The target is a globin domain-containing protein from the nematode group Rhabditomorpha. Its site is largely helical, with many acidic side chains surrounding a small nonpolar patch.

Target sequence: MSDDENEENFTQKVIDETCRLSEKQRDIIRRTFANMEKDGVKNGLKIFVRLFSEYPRYKLIWPQFRAIPDSSLMNAIELRRHASVYLKGLGKIIESMRNEEELGKQLARIAQAHIKWNVQRNHVIHMIEPVLEVVKETNGYQLDEETRVAWSVLYQVIANLIEVFRNRALHDH

The binder is a nanobody with the starting sequence: QLQLVESGGGLVQAGGSMRLSCAASRNIRPYLMGWHRQAPGKQRELVAKIGNSSTNYADSVKGRFTISRDNTKNTVYLQMNSLKVEDTAVYYCAANLLLSDSEYWGQGTQVTVSS

Residues are numbered sequentially along each chain, not by an antibody scheme. All structures and binding effects described here are computed, and none has been measured.

At the start, the binder's CDR1 loop lies along the target's first helix, where binder Arg26 and Arg29 form salt bridges with target Glu8 and Asp16. CDR2 reaches target Glu100, and CDR3 lays Leu97, Leu98 and Leu99 across the site. Each variant is compared with the parent sequence, meaning the best design so far, and its replacements are discarded unless it ranks better.

## Variant 1

With P30L, N52H and S54Y, predicted binding is much weaker. In the parent, binder Pro30 rests on target Thr11, while binder Asn52 makes a backbone hydrogen bond to target Glu100, which binder Ser54 grazes. The variant cannot be placed reliably on the target. Three larger side chains may crowd the interface, but no contacts are available to confirm this.

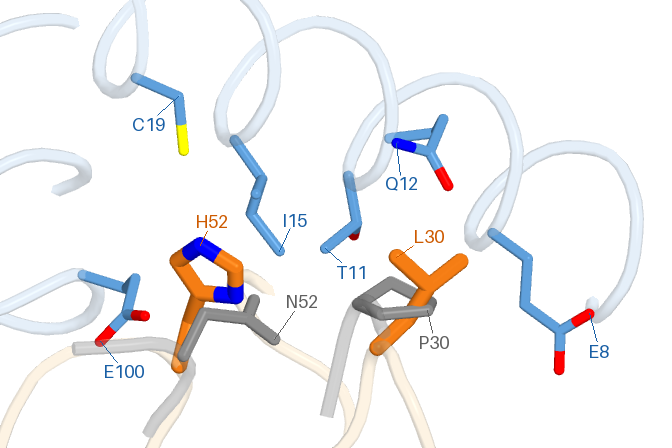
P30L and N52H near target Thr11, Ile15 and Glu100, with old side chains gray, new ones orange and target residues blue. In every panel, a dashed line is a polar contact in that particular model; the text counts only contacts that most of the models share.

## Variant 2

The pair L32R and L99A ranks far worse, and no dependable complex emerges. Binder Leu99 had covered target Phe10, Val14, Lys105 and Ala108, a surface that alanine is probably too small to fill. Binder Leu32 had only brushed target Glu101, though arginine there may share the blame.

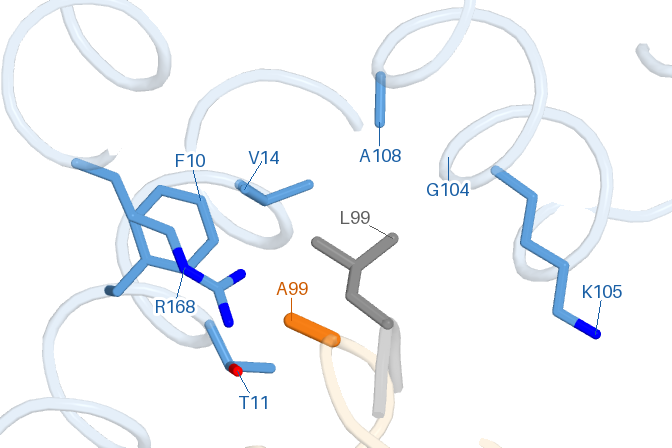
L99A beside target Phe10, Val14, Lys105 and Ala108.

## Variant 3

N52L and S102R together are predicted to improve binding. Binder Leu52 packs against target Ile15, Glu100 and Glu101, and its backbone hydrogen bond shifts from Glu100 to Glu101. Where serine had no lasting partner, binder Arg102 lies against target Asp4 and Glu7 and forms a salt bridge with Asp4. Binder Tyr104 also gains a hydrogen bond to target Asp4, and binder Arg26 meets target Glu5.

Both nonpolar burial and charge pairing plausibly contribute. This variant becomes the parent sequence.

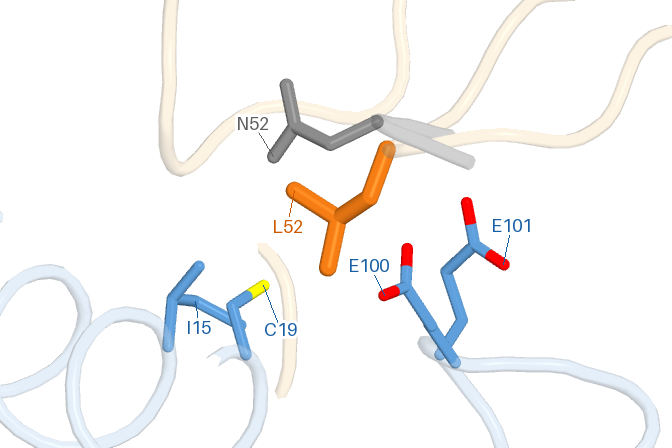
N52L beside target Ile15, Cys19, Glu100 and Glu101.

## Variant 4

For S54G with L97I, the predicted effect is strongly negative. Glycine removes the hydrogen bond from binder Ser54 to target Glu101 and may loosen CDR2. Binder Ile97 touches target Glu7, Glu8 and Thr11, as leucine did. The lost bond is the more visible cause, but packing by binder Arg26, Pro30 and Arg102 also diminishes.

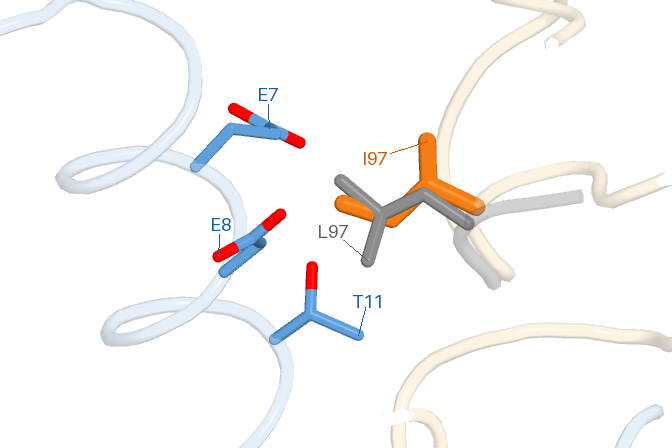
L97I against target Glu7, Glu8 and Thr11.

## Variant 5

A variant carrying R29K, L97I and R102T is expected to be a much weaker binder. Binder Lys29 still touches target Gln12 but lacks the salt bridge to target Asp16, and binder Thr102 gives up the one to target Asp4. Since binder Ile97 keeps its partners, the two missing charge pairs offer the simplest explanation.

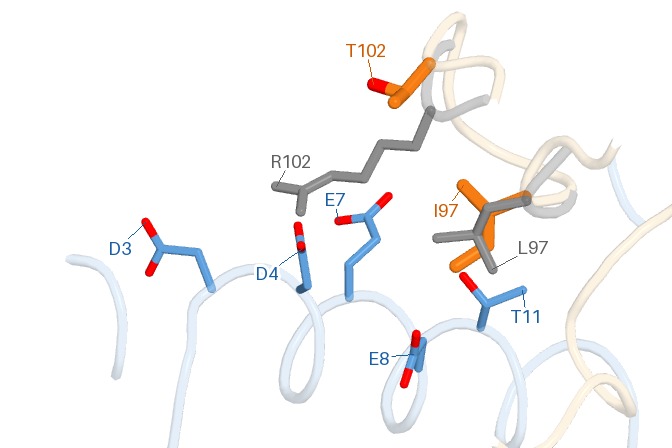
L97I and R102T near target Asp4, Glu7, Glu8 and Thr11.

## Variant 6

Y31F, L99V and R102Q are predicted to impair binding greatly. Lacking a hydroxyl, binder Phe31 rests on target Glu8 without hydrogen bonding to it. The shorter binder Val99 trades target Val14 and Lys105 for Phe10 and Thr11, and binder Gln102 loses the salt bridge to target Asp4. Any of these changes could matter.

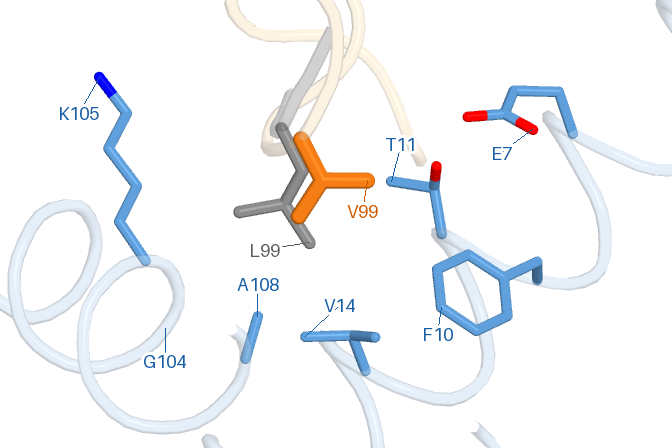
L99V among target Phe10, Thr11, Val14 and Lys105.

## Variant 7

Combining P30T with the reversion L52N makes predicted binding weaker. Binder Thr30 keeps proline's partners and adds target Ile15. Binder Asn52, however, only skims Ile15 and loses leucine's contacts with target Glu100 and Glu101. This suggests that leucine is useful here, although threonine may carry its own cost.

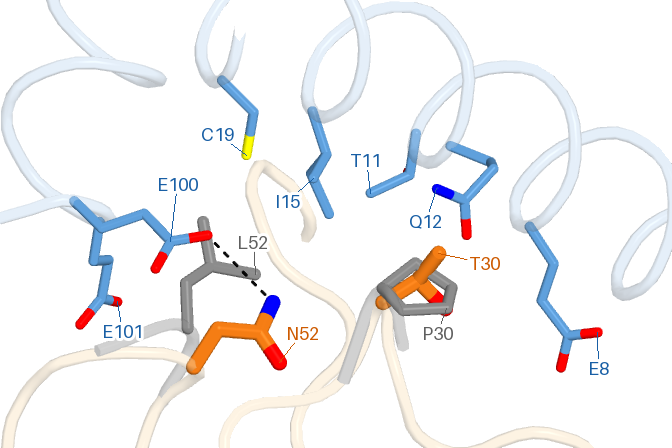
P30T and L52N near target Thr11, Gln12, Ile15 and Glu101.

## Variant 8

With S54G, L97I and R102D, the design ranks far worse, and its position on the target is uncertain. Aspartate puts a negative charge where binder Arg102 faced target Asp4 and Glu7, so repulsion is plausible. Yet the other two replacements were enough for a large drop in variant 4.

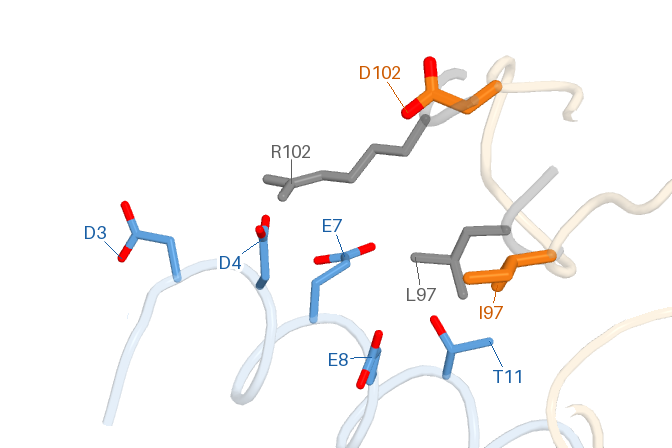
L97I and R102D near target Asp4, Glu7 and Glu8.

## Variant 9

The predicted effect of N27S and R29L is negative. Binder Ser27 drops asparagine's hydrogen bond to target Gln12. Binder Leu29 cannot pair with target Asp16 and makes only glancing contact with target Gln12 and Ile15. This edge of the site appears to suit polar groups with sufficient reach.

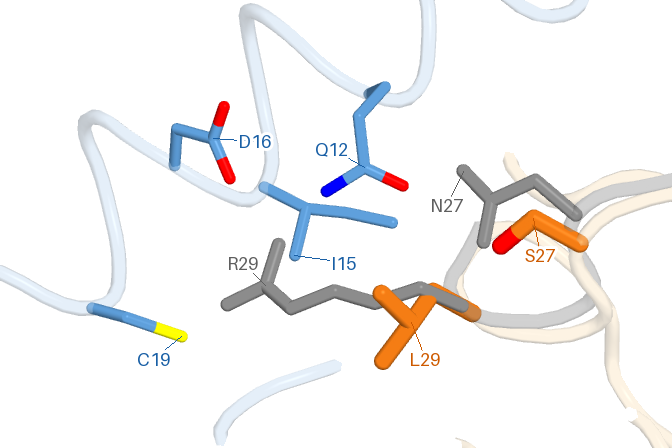
R29L and N27S beside target Gln12, Ile15 and Asp16.

## Variant 10

P30T with S53R ranks worse than the parent sequence. Binder Thr30 preserves the packing on target Thr11 and Gln12. Binder Arg53 exchanges serine's hydrogen bond to target Glu100 for a salt bridge with target Glu23, but approaches the like charge of the target's Arg26. Binder Arg29 meanwhile loses its bridge to target Asp16, so the new pairing may not repay its costs.

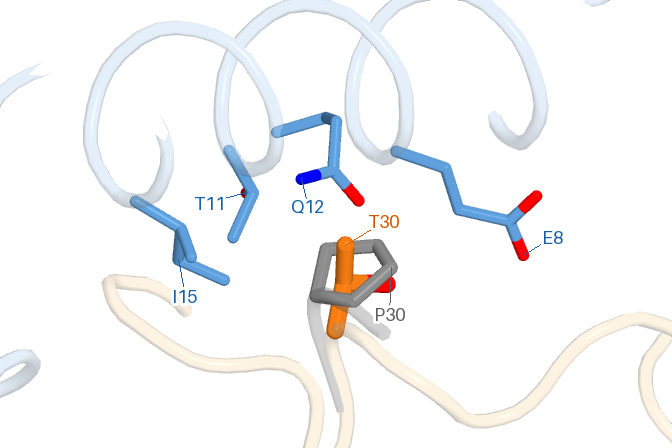
P30T beside target Glu8, Thr11, Gln12 and Ile15.

## Variant 11

Predicted binding is much weaker after R29H and L97Y, and no trustworthy arrangement of the two proteins is found. Histidine, shorter and mostly neutral, is unlikely to sustain the salt bridge from binder Arg29 to target Asp16. Tyrosine may be too bulky where binder Leu97 met target Glu7, Glu8 and Thr11.

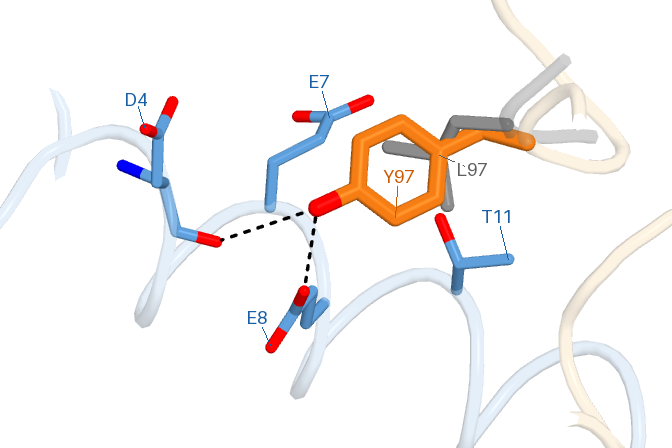
L97Y near target Asp4, Glu7, Glu8 and Thr11.

## Variant 12

L32I, L98I and S100G give what is expected to be a stronger binder. Binder Ile32 gains steady contact with target Glu101. Binder Ile98 keeps target Ile15 and Glu101 and adds Lys105, though the backbone hydrogen bond to target Thr11 disappears. Next to it, binder Leu99 gains target Phe10. Binder position 100 has no steady contact before or after.

A closer fit around the nonpolar patch may outweigh some lost packing by binder Pro30 and Arg102. All three replacements pass into the parent sequence.

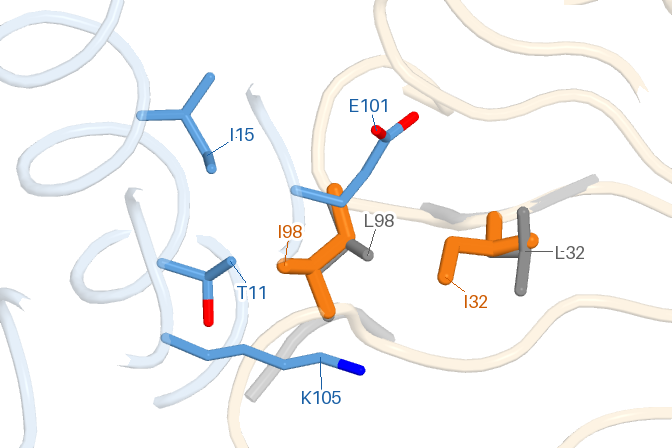
L98I and L32I beside target Thr11, Ile15, Glu101 and Lys105.

## Variant 13

L52F and S54G have a strongly negative predicted effect. Binder Phe52 keeps leucine's packing partners and adds target Cys19, but both replaced positions lose their hydrogen bonds to target Glu101. CDR3 also loses some packing on target Lys105 and Phe10. The larger ring apparently does not compensate.

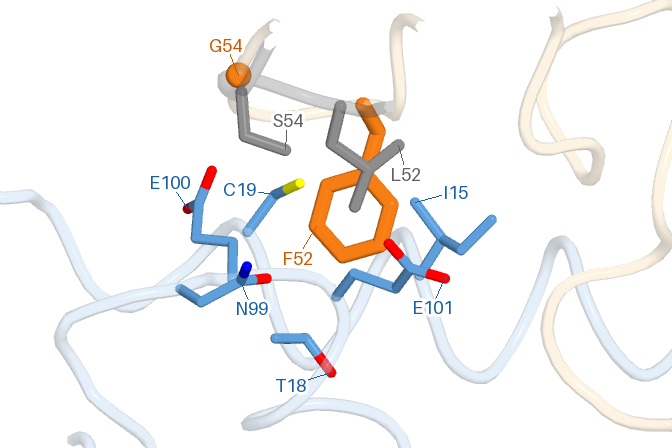
L52F and S54G near target Ile15, Cys19, Glu100 and Glu101.

## Variant 14

The variant with S54N and I98E ranks far worse. Binder Asn54 hydrogen bonds to target Asn99 instead of Glu101. Binder Glu98 recovers the backbone bond to target Thr11, but forfeits isoleucine's packing and brings a carboxylate close to target Glu101. Repulsion and lost nonpolar contact probably both contribute.

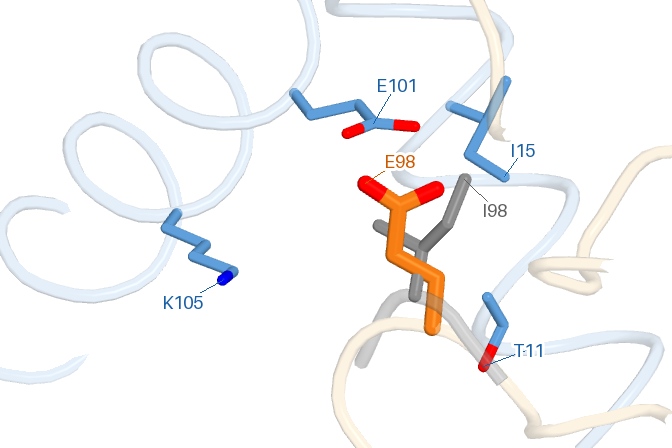
I98E among target Thr11, Ile15, Glu101 and Lys105.

## Variant 15

Together, N27S, S54N and L99Q are predicted to impair binding severely. Binder Ser27 loses the hydrogen bond to target Gln12, and binder Asn54 again turns to target Asn99. Binder Gln99 bonds to the backbone of target Gly104 and still touches Lys105, but leaves target Phe10, Thr11, Val14 and Ala108. An amide seems a poor match for this mostly nonpolar surface.

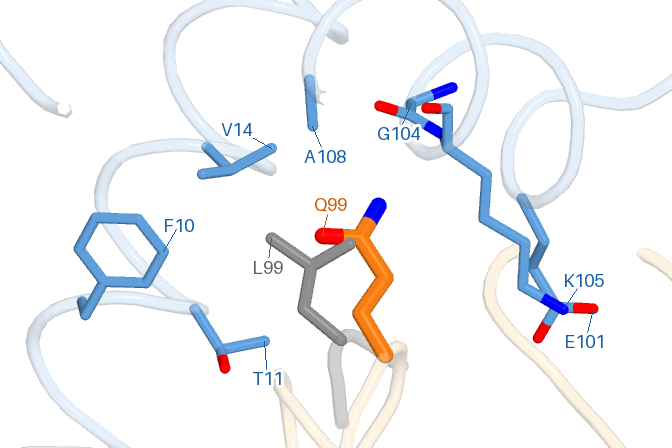
L99Q among target Phe10, Val14, Gly104, Lys105 and Ala108.

## Variant 16

With P30Y and R102H, the nanobody is expected to be a much weaker binder. Binder Tyr30 leaves target Thr11 for Gln12, Ile15 and Asp16, hydrogen bonding to the last. It may displace its neighbours, since binder Asn27 and Arg29 both lose contacts with target Gln12. Binder His102 also fails to keep the salt bridge to target Asp4.

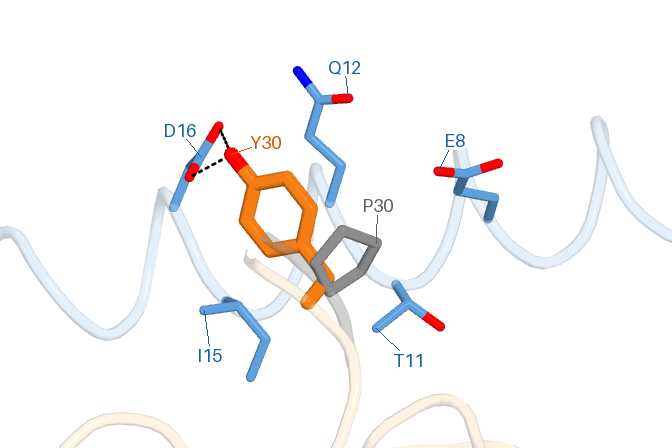
P30Y beside target Thr11, Gln12, Ile15 and Asp16.

## Variant 17

Y31L and I32V leave predicted binding far weaker. Binder Leu31 loses both the packing and the hydrogen bond that tyrosine made with target Glu8, and binder Val32 no longer holds contact with target Glu101. Both side chains appear too short for their partners.

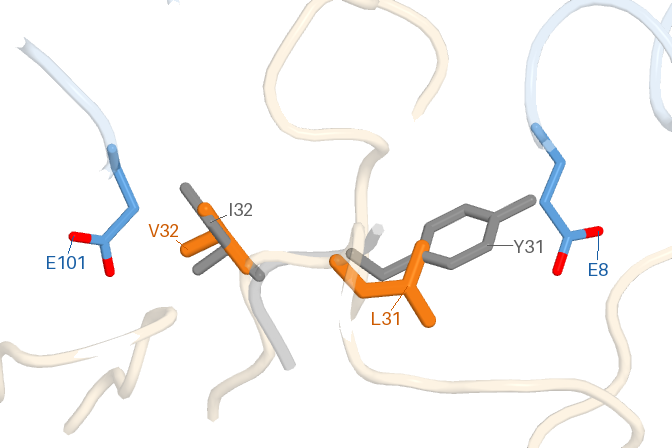
Y31L and I32V near target Glu8 and Glu101.

## The resulting design

The best design is variant 12, which carries L32I, N52L, L98I, S100G and S102R. It ranks far better than the start, and its interface is predicted with moderate confidence.

Final sequence: QLQLVESGGGLVQAGGSMRLSCAASRNIRPYIMGWHRQAPGKQRELVAKIGLSSTNYADSVKGRFTISRDNTKNTVYLQMNSLKVEDTAVYYCAANLILGDREYWGQGTQVTVSS

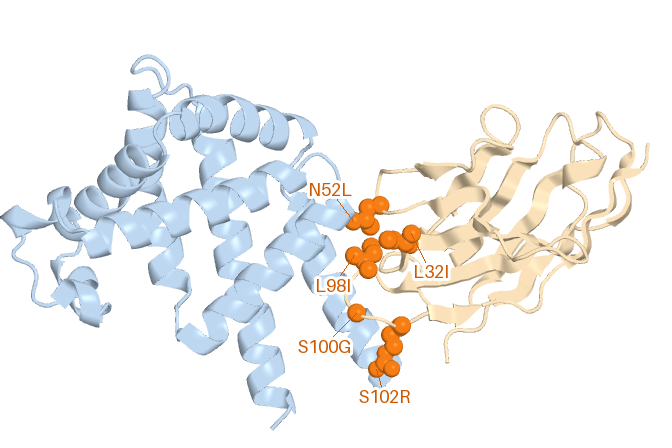
The whole final complex, with the target pale blue, the binder pale orange and side chains that differ from the start as orange spheres.

## What the target favors

Every variant combines replacements, so preferences at single positions are inferences. At the centre, the predictions favor medium-sized aliphatic side chains: binder Leu99 on target Phe10, Val14 and Ala108, binder Leu52 and Ile98 around target Ile15, binder Leu97 on target Thr11, and binder Ile32 against target Glu101.

Around this core, they favor arginines at binder positions 26, 29 and 102, paired with target Glu8, Asp16 and Asp4. They also favor hydrogen bonds from binder Asn27, Tyr31, Ser53 and Ser54 to target Gln12, Glu8, Glu100 and Glu101, respectively.

The predictions disfavor designs that put acidic groups opposite the target's carboxylates, shrink binder Leu99 or make it polar, or introduce aromatic rings at binder positions 30, 52 or 97. New contacts tend to be a poor trade when existing salt bridges or side-chain hydrogen bonds are lost with them.